Mutating a nanobody against prebacteriocin

The starting design is a 122-residue nanobody whose three binding loops, CDR1 to CDR3, rest on a mostly helical face of its target, a prebacteriocin from Lactobacillales. All structures and binding effects described here are computed, not measured.

Target sequence, possibly one domain of the protein: MNKSEENVRLMMDQISAAYSDESVKDLPNVKSMLLKYATQLNKDSYCDLIATKLCKEISLYYFQNKETFPKALITLYGQLKPKAVRYDAEAVASFMLPVWF

Starting nanobody: QVQLQESGGGLVQPGGSLRLSCAASGFNFIIRSMSWVRQAPGEGREWVSRIETGESGTYYADSVKGRFTIARDNVKNTLYLLMDSLKSDDTAVYYCARSFISPSGRLVFDYWGQGTQVTVSS

The predicted pose of the binder on its target:
């Protein structure tokens, strides 16, 4: 596998780990979001763009669900943020969550 | 750890049918694209079929379209290949593989089963 293929595999593993996490077990909207991006990544492997879009959706979910926010999404956000910043640092800054950082 | 274990191979006559199974463990099966790949004696590996994540589509090599059907059971974490109208050209070791599409559009396989032999004798 070349480096770009390895990056896709790594991001798929990260999304899959969040999908399987106990903290999202009973959250069908979160599982649906994760499956959507895993499917997109499997078909159209632009990792940095996908990381940006998924980080944005995680941030929006946080503002709507602060008290019951799943730990798996905190972990995934941190794993994806470097790629999202590389793609569009200004966009990431607009939805960045200061309490996490 | 990721494990893929094929079964269901055997000896069949031309025109016969066979169902291959692949038991998957060590990863979240539903979120992954899966493929069947075969290797005939003395030849390279040939992609046969792919099934996407979730409710996404199925895809087939031209050599097997209309004769083979890929399916998945996400409750049992099992991939299937239903083979009908078998020909001698279908004789090969059949591998289950976990797959994804690379940024260049190439189908990539990151885990492989041990394979199951299918022999179509004339």
């Amino acid at each position: 596998m070349n480096k770009s293929e390895e990056n896709v595999r790594l991001m798929m593993d990260q999304i899959s780990a969040a999908y399987s996490d106990e903290s999202v077990k009973d959250l069908p909207n979160v599982k649906s979001m994760l499956l959507k991006y895993a499917t997109q990544l499997n078909k159209d492997s632009y990792c940095d763009l996908i990381a940006t879009k998924l980080c944005k959706e995680i941030s929006l979910y946080y503002f709507q669900n602060k008290e019951t926010f799943p730990k798996a999404l905190i972990t995934l956000y941190g794993q994806l943020k470097p790629k999202a910043v590389r793609y569009d640092a200004e966009a990431v800054a607009s939805f960045m969550l200061p309490v996490w950082f | 750890q990721v494990q893929l274990q094929e079964s269901g191979g055997g000896l069949v006559q031309p025109g016969g049918s066979l169902r291959l199974s692949c038991a998957a463990s060590g990863f979240n099966f539903i979120i992954r694209s899966m493929s069947w790949v075969r290797q005939a004696p003395g030849e390279g590996r040939e992609w046969v079929s792919r099934i996407e994540t979730g409710e996404s589509g199925t895809y087939y090599a031209d050599s097997v379209k209309g004769r083979f059907t890929i399916a998945r059971d996400n409750v049992k974490n099992t991939l299937y290949l239903l083979m009908d109208s078998l020909k001698s050209d279908d004789t090969a070791v059949y591998y289950c593989a976990r797959s994804f599409i690379s940024p260049s559009g190439r189908l990539v396989f990151d885990y492989w089963g041990q394979g199951t032999q299918v022999t179509v004798s004339s």

Residues are numbered sequentially along each chain, without an antibody numbering scheme. In CDR1, Ile30 and Ile31 lie against the target's Tyr19, and Arg32 forms a salt bridge with its Asp13. In CDR2, Thr53 hydrogen-bonds to target Thr39. CDR3 lays Phe100 across the start of the target chain, while the backbone of Ile101 hydrogen-bonds to that of target Asn42. Each design is made from and compared with the reference, the best design so far.

1. Problem: Binder Ile30 rests against target Tyr19. What is the expected effect of I30P on binding? Solution: It is expected to diminish binding greatly, so the reference stands. The variant has no reliable modelled pose. Proline restricts the backbone and removes its amide hydrogen, which may distort CDR1.

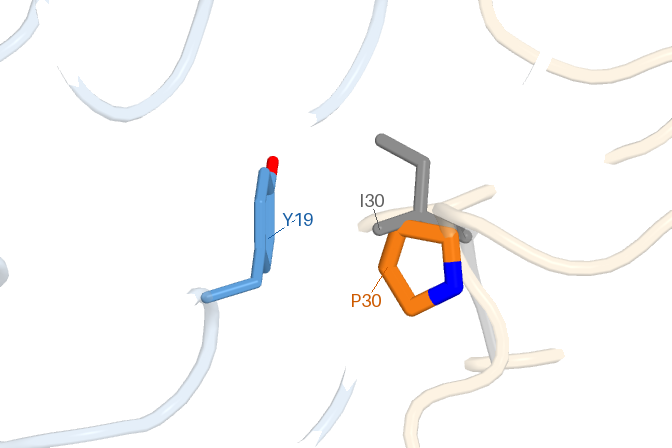
I30P beside target Tyr19, with the old side chain gray, the new one orange and target residues blue. The close-ups each come from a single predicted structure, whose polar contacts are dashed; only those that persist from model to model count as bonds in the text.

2. Problem: Pro103 in CDR3 touches target Ser4, Val8 and Ser45. Does P103M do anything to binding? Solution: Yes, it weakens predicted binding and is dropped. Where this variant sits is uncertain. Methionine may give up proline's rigidity without adding an interaction that compensates.

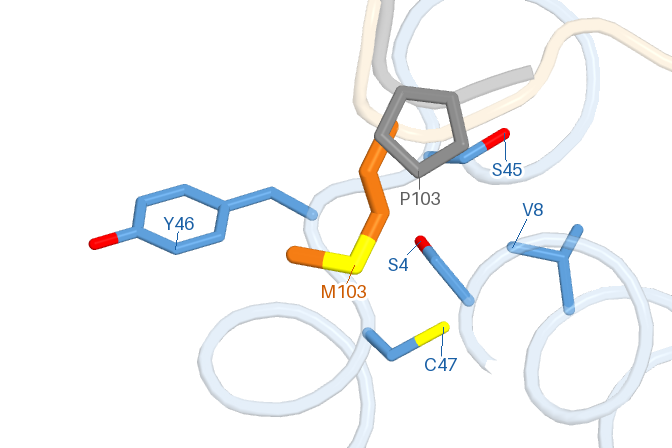
P103M with target Ser4, Val8, Ser45, Tyr46 and Cys47.

3. Problem: In CDR1, Asn28 touches target Tyr19 and hydrogen-bonds to Ser20, while Arg32 lies on target Met12 and pairs with Asp13. Does N28L with R32M help or harm? Solution: It harms predicted binding, and neither mutation is kept. No dependable pose emerges. Both new side chains are nonpolar, so lost polar contacts are a plausible cause, though the two effects cannot be separated.

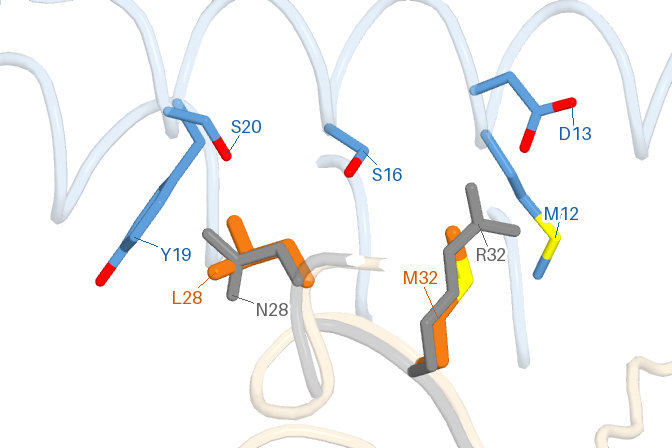
N28L and R32M with target Met12, Asp13, Ser16, Tyr19 and Ser20.

4. Problem: Ser56 in CDR2 grazes target Thr39, and Arg106 in CDR3 forms a salt bridge with target Glu5. Could S56R with R106E boost affinity? Solution: No, the pair is predicted to reduce it and is set aside. The binder cannot be placed with confidence. A glutamate facing Glu5 could turn attraction into repulsion, but S56R may also contribute.

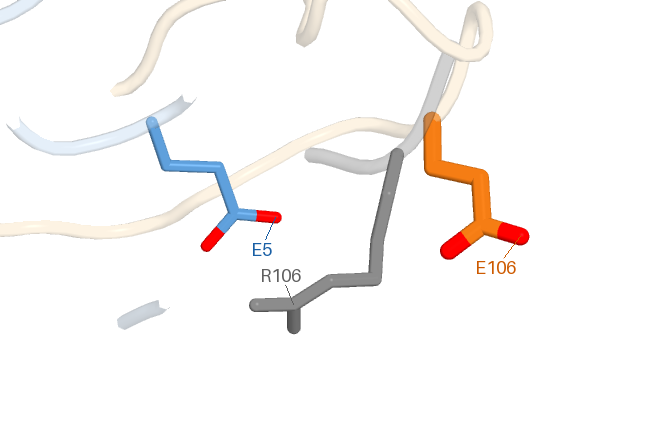
R106E with target Glu5.

5. Problem: Binder Arg32 contacts target Met12 and Asp13, and binder Phe100 covers target Met1, Glu5, Val8 and Arg9. True or false: R32Y with F100W would outperform the reference. Solution: True, by a wide predicted margin, and this design becomes the reference. Tyr32 lies against target Met12 and Ser16 and hydrogen-bonds to Asp13. Trp100 trades target Glu5 for Asn42. Nearby, binder Asn28 leaves target Tyr19 and bonds to Ser16, and binder Ile30 reaches target Leu35. The broad aromatic rings may cover the helices more snugly, though neither mutation can take the credit alone.

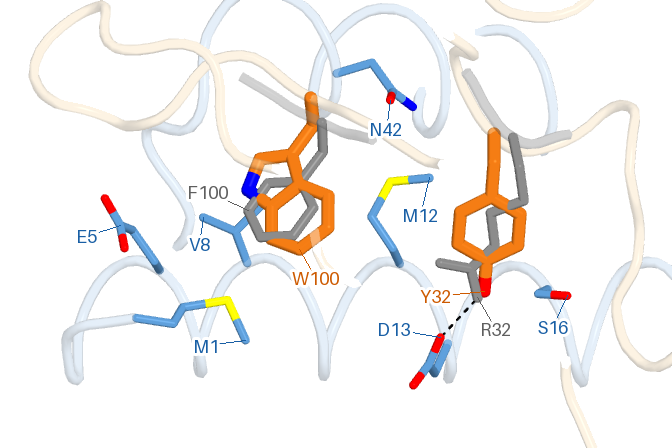
R32Y and F100W with target Met1, Glu5, Val8, Met12, Asp13, Ser16 and Asn42.

6. Problem: Binder Tyr32 engages target Met12, Asp13 and Ser16, while Arg106 has no lasting target contact in this reference. What should we expect from Y32K with R106K? Solution: Much weaker predicted binding, so both are discarded. The pose is unresolved. Lysine could in principle pair with Asp13, but may be a poor substitute for a ring lying on Met12. The share due to R106K is unknown.

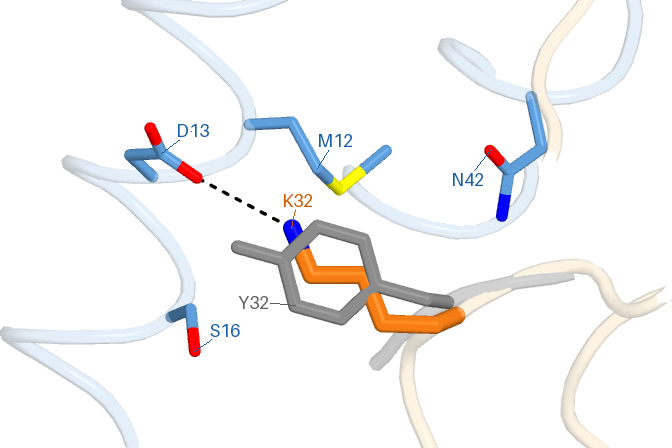
Y32K with target Met12, Asp13, Ser16 and Asn42.

7. Problem: Ile31 in CDR1 nestles among target Ser16, Tyr19 and Ala38, and Asp110 in CDR3 forms a salt bridge with target Arg9. Do I31P and D110G change binding at all? Solution: Yes, they are predicted to weaken it sharply, and the reference holds. Pro31 loses Ala38, Gly110 makes no steady contact, and binder Asn28 loses its hydrogen bonds to Ser16. Both loops probably loosen their grip.

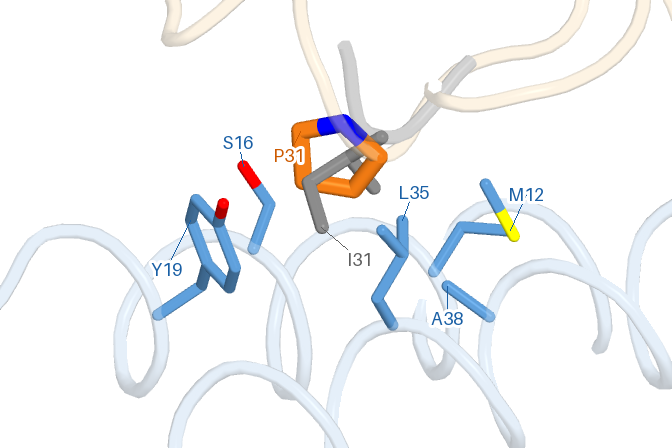
I31P with target Met12, Ser16, Tyr19, Leu35 and Ala38.

8. Problem: Ser102 in CDR3 touches target Glu5. Plainly, does S102K help or harm? Solution: It harms predicted binding badly and is not kept. Lys102 does form a salt bridge with Glu5, but binder Arg98 loses its own with target Asp13. Binder Pro103 and Val108 also lose target Val8 and Met1, respectively. Accommodating one new charge pair seems to disturb the rest of the loop.

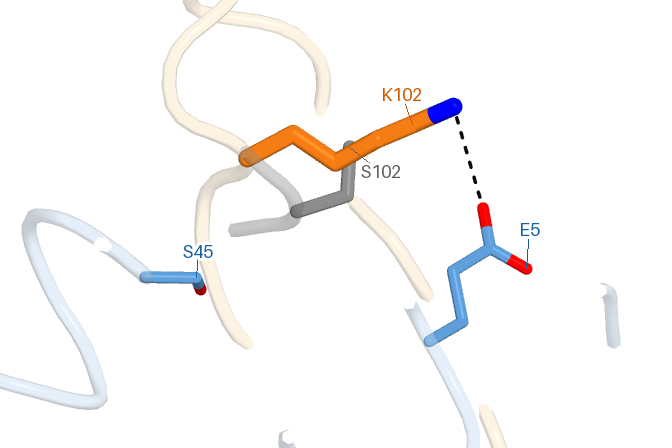
S102K with target Glu5 and Ser45.

9. Problem: Ser33 in CDR1 touches target Asn42 and makes a backbone hydrogen bond to it, while binder Asp110 pairs with target Arg9. Could S33N with D110Y raise affinity? Solution: No, computed binding falls steeply, and both are dropped. Asn33 still touches Asn42 but lacks the bond. Tyr110 lies on target Met1 and Arg9 without a salt bridge, and binder Trp100 loses Met1. The added bulk may not repay the lost polar contacts.

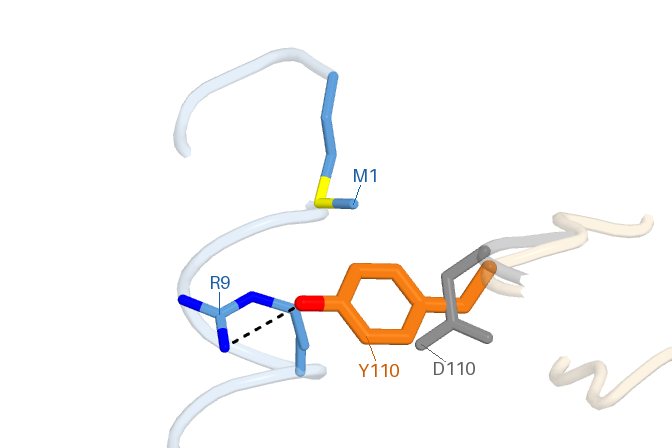
D110Y with target Met1 and Arg9.

10. Problem: Binder Ile31 sits against target Ser16, Tyr19 and Ala38, and Tyr111 in CDR3 hydrogen-bonds to target Arg9. True or false: I31Q with Y111D would beat the reference. Solution: False, it is predicted to fall far short, and the reference stays. There is no trustworthy pose to inspect. Polar glutamine may suit the largely hydrophobic patch poorly, and losing the tyrosine could add to the cost.

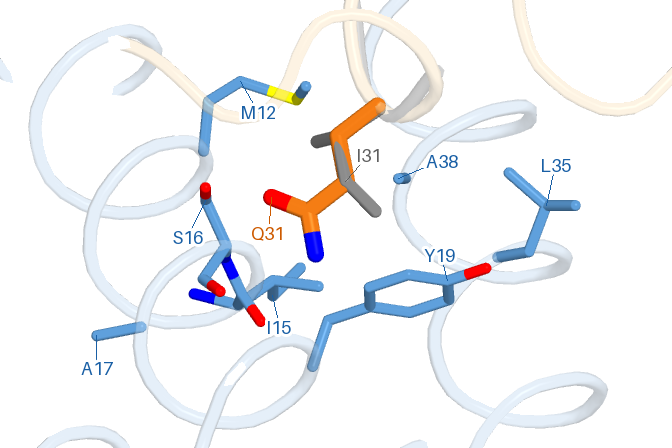
I31Q, overlaid on the reference's pose, with target Met12, Ile15, Ser16, Ala17, Tyr19, Leu35 and Ala38.

11. Problem: In CDR3, Ser99 only brushes target Asn42, while Val108 contacts target Met1 and Glu5. What is the expected effect of S99R with V108I? Solution: A large predicted loss of binding, so neither carries forward. The arrangement of the complex is uncertain. Arginine is much the larger change and may crowd the loop, but isoleucine's extra carbon could matter too.

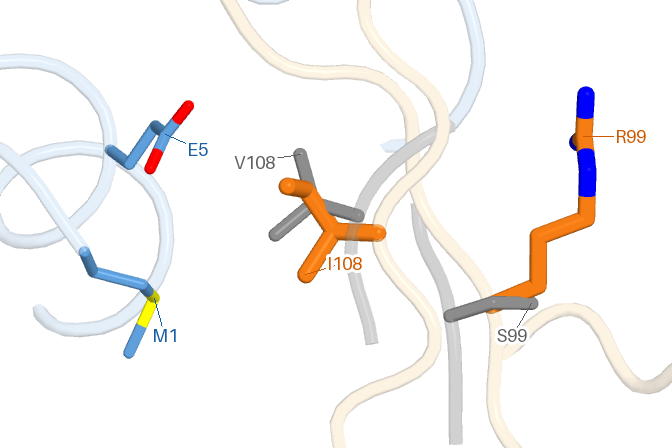
S99R and V108I with target Met1 and Glu5.

12. Problem: Binder Asn28 hydrogen-bonds to target Ser16 and Ser20, and binder Ser33 contacts target Asn42. Do N28A and S33G do anything to binding? Solution: Yes, they strengthen predicted binding, and both join the reference. Ala28 rests on target Ser16 and Tyr19 with a backbone hydrogen bond to Ser16, and Gly33 keeps the backbone bond to Asn42. Binder Ile31 gains target Met12, Ile15 and Leu35. Together, the smaller residues may let CDR1 settle into that hydrophobic patch.

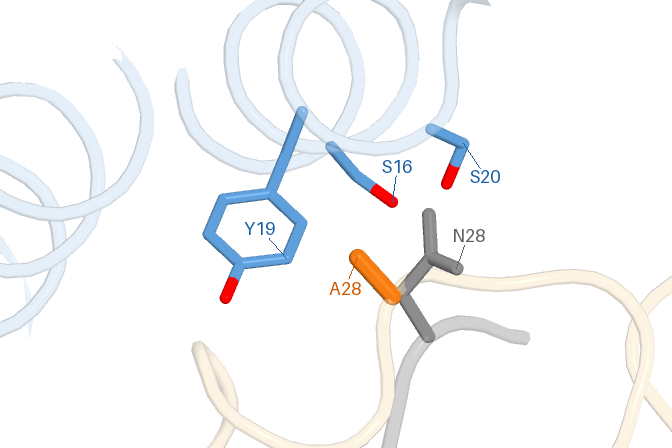
N28A with target Ser16, Tyr19 and Ser20.

13. Problem: Gly54 in CDR2 scarcely reaches target Leu35. Does G54A help or harm? Solution: Neither, really: predicted binding is about the same, and the reference keeps glycine. Ala54 is just as marginal a neighbor of Leu35, so its methyl group appears to add little useful surface.

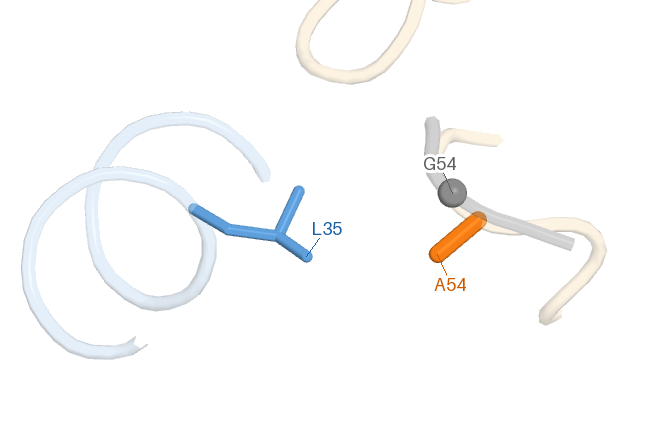
G54A with target Leu35.

14. Problem: Binder Asp110 lies against target Arg9. Could D110E boost affinity? Solution: No, it is predicted to reduce it greatly, and aspartate stays. Glu110 still touches Arg9, but binder Trp100 no longer does. Binder Val108 loses target Met1, and binder Gly33 loses its bond to target Asn42. Since the charge is unchanged, the extra length may be placing the carboxylate where it unsettles other contacts.

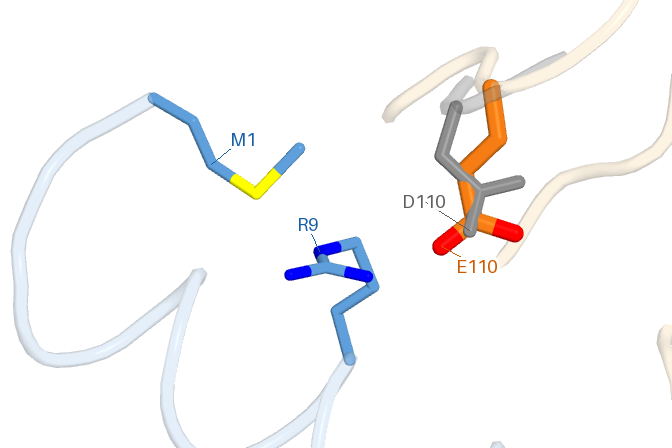
D110E with target Met1 and Arg9.

15. Problem: Binder Gly33 makes a backbone hydrogen bond to target Asn42. True or false: G33T would outperform the reference. Solution: False, the two roughly tie in prediction, and glycine remains. Thr33 also hydrogen-bonds to Asn42, while binder Ile101 swaps its backbone bond with that residue for a packing contact. In CDR2, Glu52 loses a salt bridge with target Lys43. Gains and losses seem to cancel.

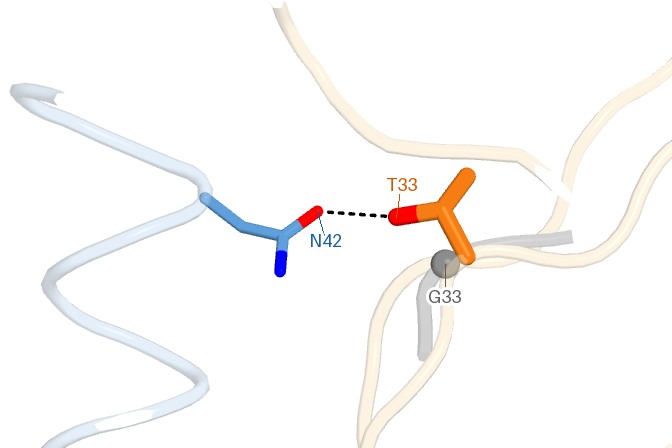
G33T with target Asn42.

16. Problem: Binder Pro103 contacts target Ser4, Val8 and Ser45. What is P103R expected to do to binding? Solution: It is expected to enhance it, and this design becomes the reference. Arg103 forms a salt bridge with target Asp44 and lies along Ser45 and Tyr46. Reaching this target loop apparently outweighs losing binder Ile31's backbone bond to target Asn42 and binder Ser102's contact with target Glu5. Methionine, tried in the starting design, offers length but no such charge.

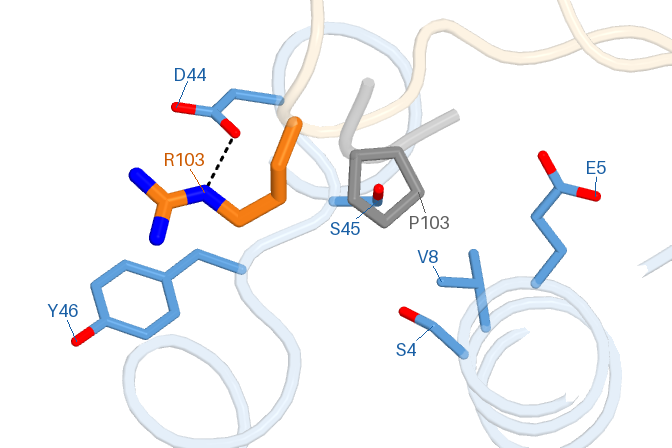
P103R with target Ser4, Glu5, Val8, Asp44, Ser45 and Tyr46.

17. Problem: Binder Tyr32 hydrogen-bonds to target Asp13 and the Met12 backbone, and binder Asp110 touches target Met1 and Arg9. Do Y32F and D110R make any difference? Solution: Not really, the pair is predicted to be about neutral and is not adopted. Phe32 loses both bonds but stays against target Met12 and Ser16, suggesting that the ring matters more than the hydroxyl. Arg110 keeps both neighbors despite sharing Arg9's charge. The contacts do not explain why this is tolerated when D110E is not, and the two mutations may offset each other.

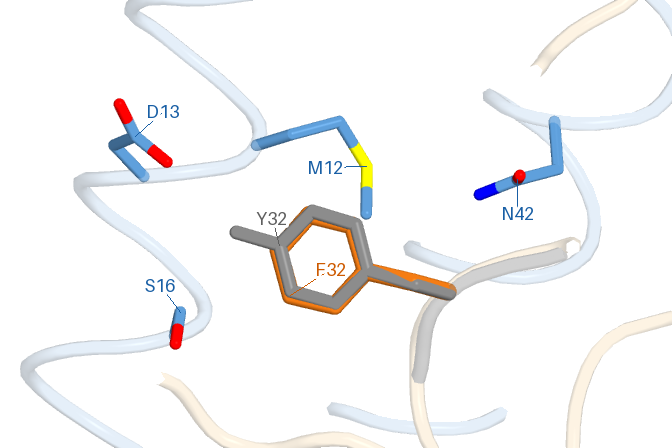
Y32F with target Met12, Asp13, Ser16 and Asn42.

18. Problem: In CDR3, Trp100 now contacts target Glu5, Val8, Asn42 and Ser45, while Phe109 skims target Met1. Does W100H with F109I help or harm? Solution: Neither, as computed binding stays about level, and the reference is unchanged. His100 retains Val8 and Asn42, and Ile109 remains at the fringe. A smaller ring may be enough to cover the central part of this site.

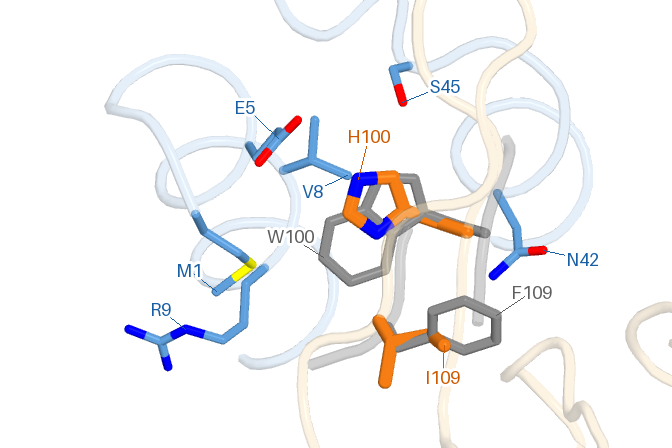
W100H and F109I with target Met1, Glu5, Val8, Arg9, Asn42 and Ser45.

The best overall is design 16, which carries N28A, R32Y, S33G, F100W and P103R. It is predicted to bind far better than the start, and its interface is modelled with confidence.

Final nanobody: QVQLQESGGGLVQPGGSLRLSCAASGFAFIIYGMSWVRQAPGEGREWVSRIETGESGTYYADSVKGRFTIARDNVKNTLYLLMDSLKSDDTAVYYCARSWISRSGRLVFDYWGQGTQVTVSS

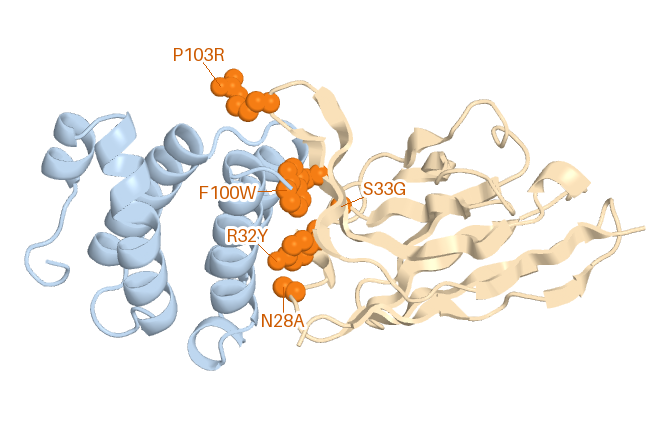
The final complex, with the target pale blue, the binder pale orange and side chains that differ from the start as orange spheres.

What does this target want from a binder? In CDR1, the predictions favor hydrophobic side chains at 30 and 31 against target Tyr19 and Leu35, with Ile31 also reaching target Met12 and Ile15. They favor an aromatic ring at 32 over target Met12 and Ser16. Small residues at 28 and 33 do well as a pair, although threonine is tolerated at 33.

In CDR3, they favor an aromatic ring at 100 against target Val8 and Asn42, and arginine at 103 to meet target Asp44. The best design also keeps salt bridges from Arg98 to target Asp13 and from Arg106 to target Glu5, along with hydrogen bonds from Ile101's backbone to target Asn42 and from Thr53 in CDR2 to target Thr39.

The predictions argue against proline at 30, lysine at 102, methionine at 103 and glutamate at 110, where aspartate is the safer choice. With less certainty, because they come from paired mutations, they also disfavor proline or glutamine at 31, methionine or lysine at 32, arginine at 99 and glutamate at 106. A new salt bridge is not enough in itself: its predicted value depends on which surrounding contacts survive.